Biochemist: The target is a TNFR-Cys domain-containing protein from an unclassified Ophiocordyceps, possibly just one domain of it. The binder is a nanobody, with both chains numbered sequentially.

Target: MIKSLVLLAATATQALSCSPFPCPASYGSCNKCIQHSGRTFALSRSLCGDYSESKCQRVYSGGSGLCADGCNLCICTAHGLATTEKRCLAYNYGECVRRRGLGLWDCGNGKCTCTECGIGFAV

Starting nanobody: QVQLVESGGGLVQPGGRLRLSCAASGFTDNNYIMQWYRQSPGTERELVAAITWNKGLTDYGDSVKGRFTISRDNAKTTVYLEMNSLKPEDTATYYCSALWGPTFYWGRGTQVTVSS

Backbone model:
Amino acid sequence: MIKSLVLLAATATQALSCSPFPCPASYGSCNKCIQHSGRTFALSRSLCGDYSESKCQRVYSGGSGLCADGCNLCICTAHGLATTEKRCLAYNYGECVRRRGLGLWDCGNGKCTCTECGIGFAV
Amino acid sequence: QVQLVESGGGLVQPGGRLRLSCAASGFTDNNYIMQWYRQSPGTERELVAAITWNKGLTDYGDSVKGRFTISRDNAKTTVYLEMNSLKPEDTATYYCSALWGPTFYWGRGTQVTVSS
């Protein structure tokens, strides 16, 4: 009885796990996605394959937006994706929720949310 | 050639305000990020503020959010940093920077000193 209760309590406190999968083609299959609250979010925004400015602009509507690190600004250039060099804190789910809440927020050209695997992005 | 010329630095008391300017030239498209970085002796350079020239998206370092505002004048190709509620820890050399293609371009810097 007491041993079973302790095991259940420990199991309950470890309810979240990070189980990413390759994104659908609309996000590029080289990126990783997660299901979060019944919706698919991308954990990265790699351009997949060779760089091209037009491909970059499809990912970053209008040619710039929030980088995949959820922190720096990114801009599409003729020579590659350029990023700012802000020092970014390591991801922590509890800290993300404390700062942003459990809902969605605007993150450049889409919506972001805190997930168990990092900041998730959806258009 | 890309040229960046800062102005507006100086000595100011705590709680004061300054406006920095950076006149830029030499870009052949709008696909660059204008930035303000700062550095104190013995520290690493840190991002203060950034603005994407093509969309006007802005971002700020955590230590200056709510006190500093980056803005631009497209016609003059000039970026500004409005600095309010200045603190002694804001004392640094402030650099205008442009990220264009694979290259960071840097101005010479302008000194800001916040002291009683």

What is the site like?

Structural biologist: Short target strands carry S64, L73, I75, T77 and T83, with loops supplying S61, G62, H79, E85, K86 and G108. The nanobody meets them with all three CDRs and some framework. Every structure and binding effect here is computed, not measured.

Biochemist: What does the first trial, N31H/N54H, do?

Structural biologist: Predicted binding is much weaker. Originally, N31 in CDR1 hydrogen-bonds to target E53, while N54 in CDR2 bonds to target S64 and the G62 and G63 backbone. Histidine rings may fit these spots poorly, but the variant cannot be placed reliably.

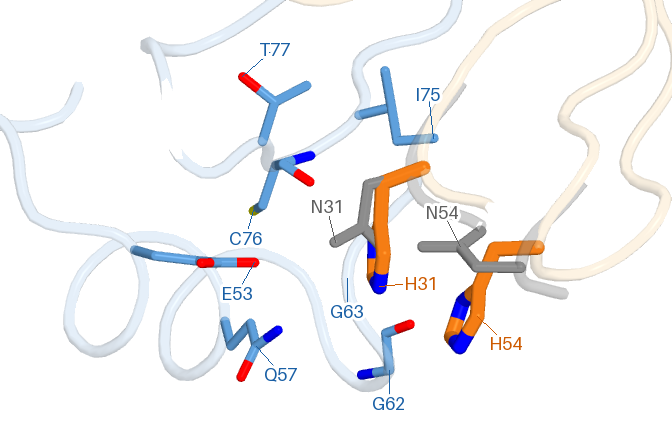
N31H/N54H near target E53, G62 and G63, with old side chains gray, new ones orange and target residues blue. Here and below, any dashes link polar atoms that lie close in one sampled model; the discussion ignores those that don't recur across predictions.

Biochemist: And T58M/D59Y, in CDR2?

Structural biologist: That is expected to reduce affinity sharply. T58 only grazes target L73, but D59 rests on it and forms a salt bridge with target K86. Tyrosine lacks the charge for that bridge, a plausible cost, though the variant's position is uncertain.

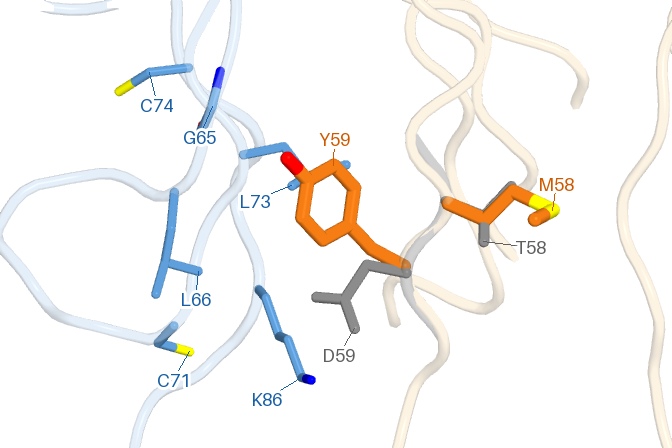
T58M/D59Y overlaid on the earlier pose, beside target L73 and K86.

Biochemist: How does N54S/L57I fare?

Structural biologist: Far weaker predicted binding, with no dependable pose. Serine may be too short for N54's hydrogen bonds, and isoleucine moves the branch point of a CDR2 side chain that skims target S64, G65 and L73. Either could matter.

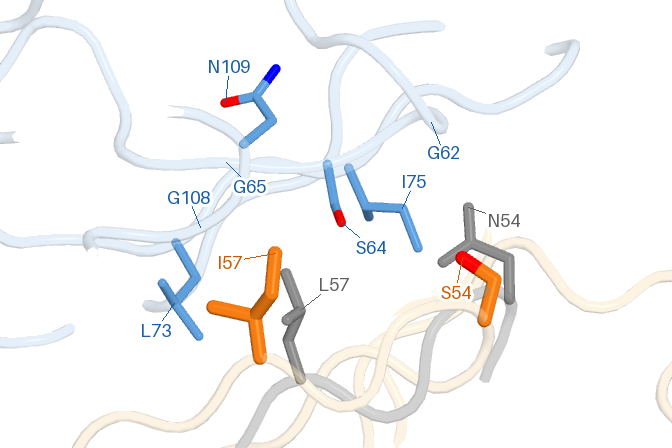
N54S/L57I with target G62, S64 and L73.

Biochemist: What about L57M/D59A?

Structural biologist: Predicted binding is again much weaker, and the placement unclear. Methionine keeps position 57 hydrophobic, but alanine cannot pair with target K86. The missing acid is a suspect shared with D59Y.

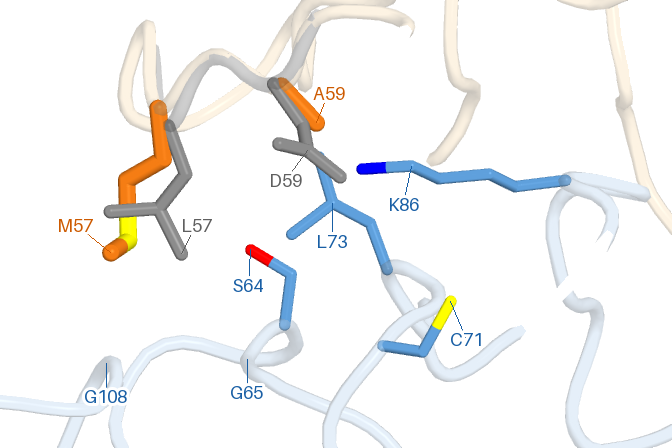
L57M/D59A overlaid on the earlier pose, near target L73 and K86.

Biochemist: Next is T52I/F104Y.

Structural biologist: Predicted binding is stronger, and this becomes the current lead. In CDR2, T52's hydrogen bond to target S64 goes, while isoleucine lies against target S64, G65 and L73. In CDR3, Y104 keeps phenylalanine's contact with target E85 and adds a hydrogen bond to the T83 backbone. Binder N54 loses its hydrogen bonds, but K55 gains one to target S64. Better nonpolar packing or the added hydroxyl could explain the gain.

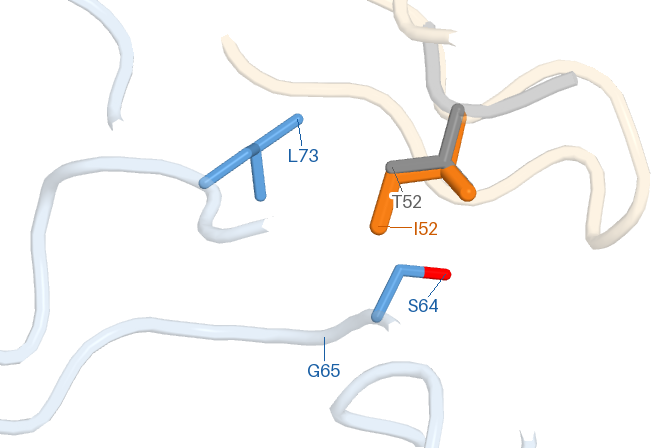
T52I with target S64, G65 and L73, the two designs superimposed.

Biochemist: What happens with N31Y/L57R on that background?

Structural biologist: Predicted binding is far weaker. In the current lead, N31 touches target I75, and L57 lies against target C107 and G108. A large ring and a long cation might disrupt those fits, but there is no trustworthy pose to tell.

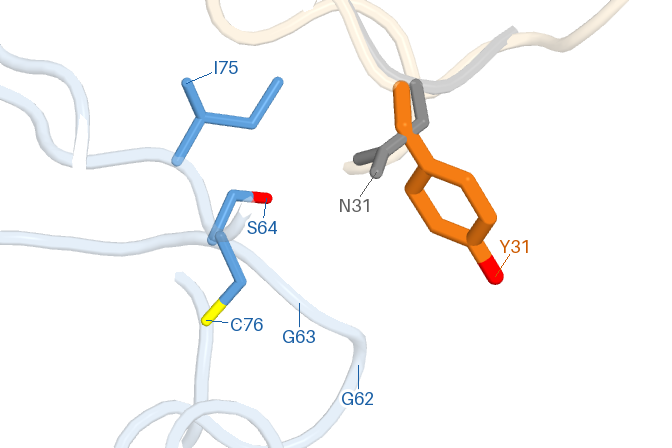
N31Y overlaid on the earlier pose, near target S64 and I75.

Biochemist: And Y32R/Y104W?

Structural biologist: It is expected to reduce affinity. Position 32 in CDR1 just brushes target I75 with either residue. Tryptophan still meets target E85 but loses the bond to the T83 backbone, and binder K55 loses its bonds to target S61 and S64. Those polar losses may account for it.

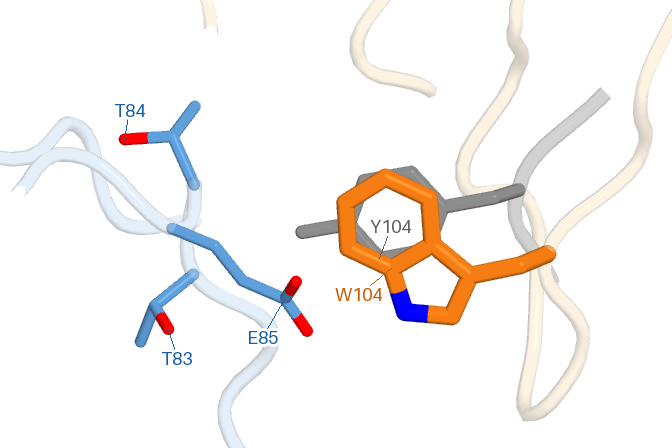
Y104W beside target T83, T84 and E85.

Biochemist: What comes of N31P/W100Y?

Structural biologist: This pair is expected to enhance affinity, and joins T52I/F104Y in the current lead. P31 gives up asparagine's contact with target I75, and position 100 in CDR3 has no lasting target contact before or after. The pose shifts, however, and binder Y32 now lies across target I75 and T77 and hydrogen-bonds to the A78 backbone. The benefit looks indirect, perhaps from proline shaping CDR1, though neither mutation is tested alone.

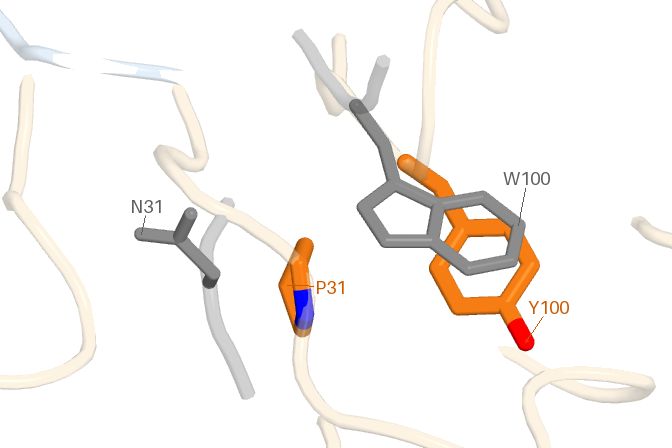
N31P/W100Y with the designs superimposed and no target residue close enough to draw.

Biochemist: How about L57R/D59K?

Structural biologist: Predicted binding is much weaker. L57 sits against target L73 and G108; arginine leaves L73 and forms a salt bridge with target D106. K59 bonds to the target's C71 backbone, but loses the K86 bridge and brings positive charge near target R100. Binder D62 pairs with K86 instead, yet the new bridges apparently do not compensate.

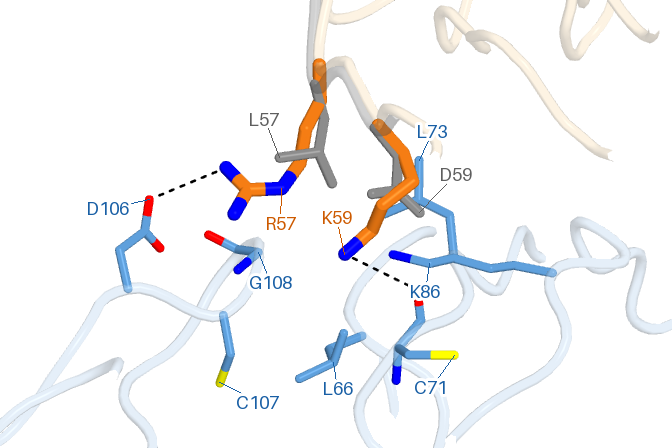
L57R/D59K among target C71, L73, K86 and D106.

Biochemist: What does Y32T/Q35Y do in CDR1?

Structural biologist: It is expected to reduce affinity greatly. Threonine hardly reaches target I75 and T77 and loses the A78 bond. Y35 only skims target T83 and T84, much as glutamine skimmed T84, so it seems to offer little in return for the lost ring.

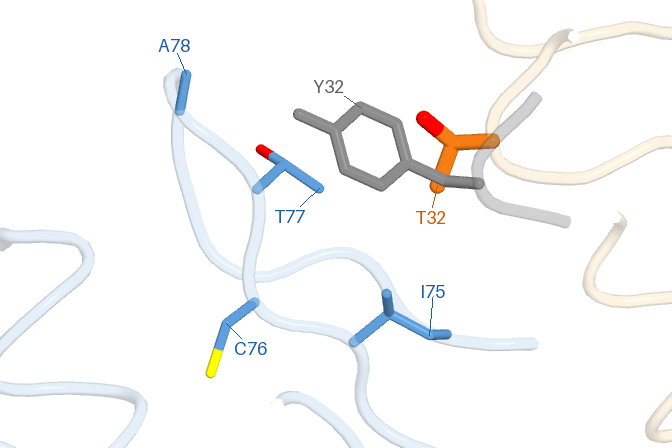
Y32T with target I75, T77 and A78.

Biochemist: And K55S/P102N?

Structural biologist: Predicted binding is essentially unchanged, and the current lead stays. K55 in CDR2 hydrogen-bonds to target S64 and the backbone of S61, S64 and G108, whereas serine scarcely touches S64. N102 in CDR3 keeps proline's contact with target H79. The contacts don't explain why so much is lost so cheaply; lysine's bonds may be worth less than they appear.

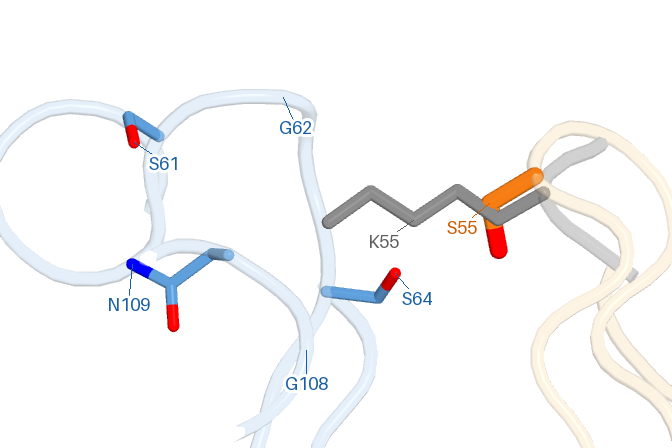
K55S near target S61, S64 and G108.

Biochemist: What about I33Y/P102H?

Structural biologist: Much weaker predicted binding, with no reliable placement. I33 in CDR1 lightly touches target I75 and T84, and P102 rests on target H79. Both replacements are bulkier, so crowding is possible.

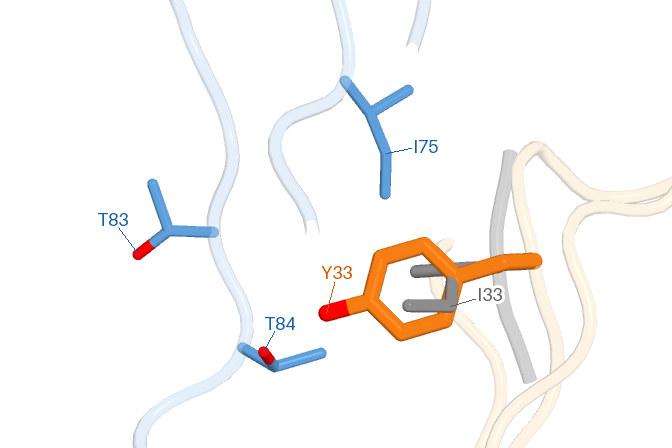
I33Y near target I75, T83 and T84.

Biochemist: How does L57I/L99N compare?

Structural biologist: Predicted binding is weaker. Isoleucine loses target G108 and only grazes L73, suggesting that leucine's shape matters as well as its hydrophobicity. In CDR3, N99 settles against target A82, which leucine merely brushed, but that is apparently not enough.

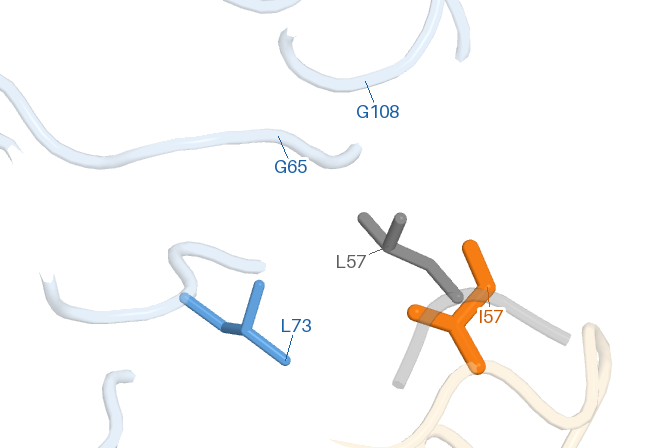
L57I with target G65, L73 and G108.

Biochemist: Next, K55Y/L99P.

Structural biologist: That is expected to reduce affinity substantially. Tyrosine swaps lysine's hydrogen bonds for one to the target's G62 backbone, and P99, like leucine, only skims target A82. Binder L57 also comes away from target L73 and G108. Since serine is tolerated at 55, bulk there or proline's constraint on CDR3 seems likelier than the lost bonds alone.

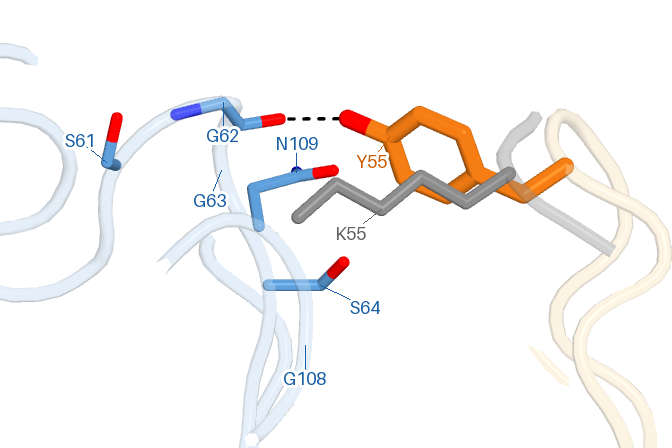
K55Y among target S61, G62, S64 and G108.

Biochemist: And K55L/P102Y?

Structural biologist: Predicted binding is far weaker. Leucine's side chain cannot hydrogen-bond and just brushes target S64 and N109, while Y102 still meets target H79. Binder L57 again loses its packing, and Y32 its bond to target A78. The damage may come through these disturbed neighbours.

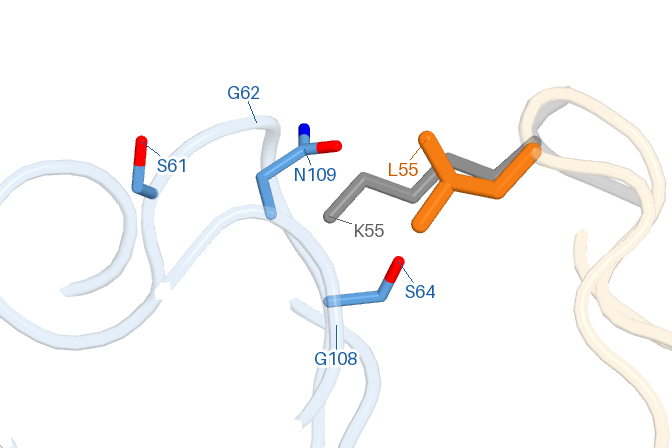
K55L near target S64, G108 and N109.

Biochemist: What does Y32F/I52M give?

Structural biologist: Much weaker predicted binding, and an uncertain pose. Phenylalanine removes Y32's hydroxyl, its likely link to the target's A78 backbone. Methionine puts a flexible chain where branched I52 fits against target S64, L73 and I75. Either change might be responsible.

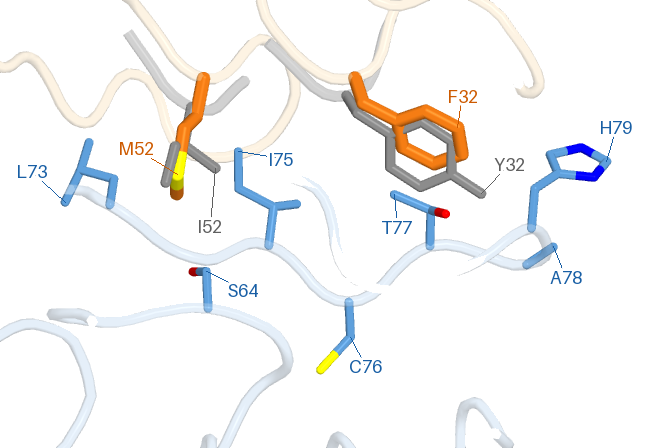
Y32F/I52M with target S64, L73, I75 and A78.

Biochemist: What about Y32P/I52L?

Structural biologist: It is expected to reduce affinity sharply. Proline loses the bond to target A78 and hardly contacts I75 and T77. L52 keeps target L73 and I75 but not S64, and binder K55 loses bonds to target S64 and G108. Both CDR1 and CDR2 appear to loosen.

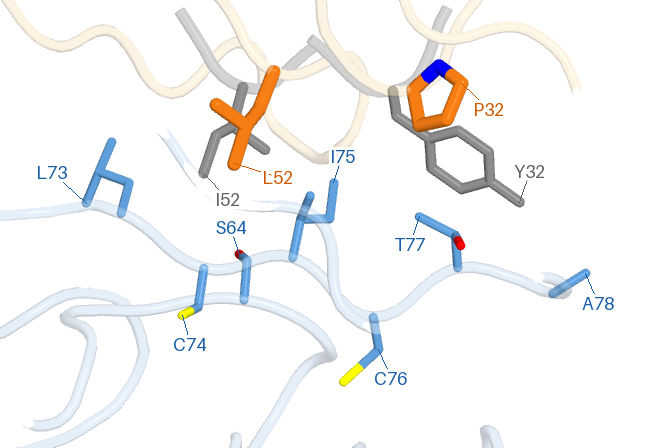
Y32P/I52L beside target L73, I75, T77 and A78.

Biochemist: And D59R/P102S?

Structural biologist: Predicted binding is much weaker. S102 retains the contact with target H79. R59 still lies on target L73, but gives up the K86 bridge and approaches target R100, while binder D62 again pairs with K86. As with lysine, a cation seems ill suited to this basic patch.

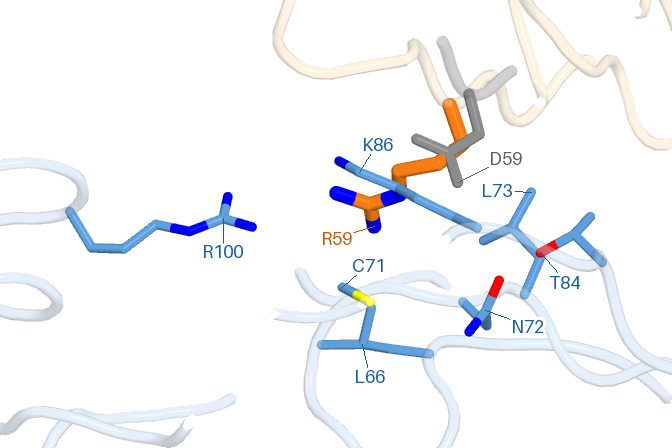
D59R among target L73, K86 and R100.

Biochemist: Which design is best overall?

Structural biologist: The one carrying N31P/T52I/W100Y/F104Y. Its predicted binding is much stronger than the starting nanobody's, with moderate confidence in the interface.

Final nanobody: QVQLVESGGGLVQPGGRLRLSCAASGFTDNPYIMQWYRQSPGTERELVAAIIWNKGLTDYGDSVKGRFTISRDNAKTTVYLEMNSLKPEDTATYYCSALYGPTYYWGRGTQVTVSS

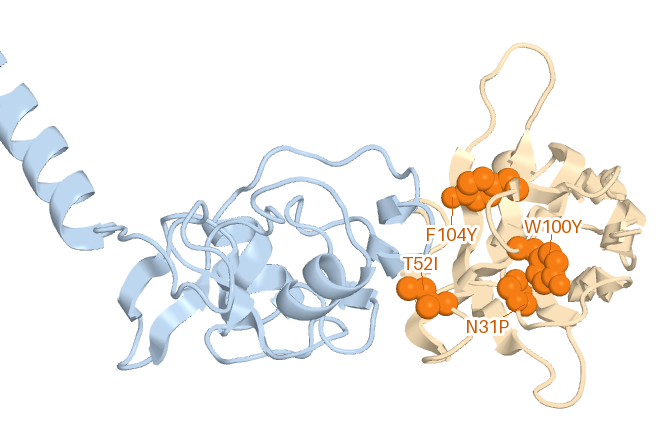
The final complex, with the target pale blue, the binder pale orange and side chains that differ from the start as orange spheres.

Biochemist: So what does this target want from a binder?

Structural biologist: The predictions favor nonpolar cover for target L73 and I75, edged with polar contacts. On the binder, that means isoleucine at 52, leucine at 57, and tyrosine at 32 to span target I75 and T77 and bond to the A78 backbone. They favor aspartate at 59 for target K86, which framework L47 and the Y60 backbone also engage. K55 bonds to the target around S64 and P102 rests on target H79, though serine and asparagine there are tolerated together. P31, Y100 and Y104 belong to favored pairs but make no steady contacts in the final model.

The predictions disfavor removing the acid at 59, placing a cation there near target R100, replacing Y32 or L57, and swapping I52 for leucine or methionine. Aromatic rings at 31, 33, 55 and 102 also fare poorly. Every trial pairs its mutations, so these preferences for single positions remain inferences.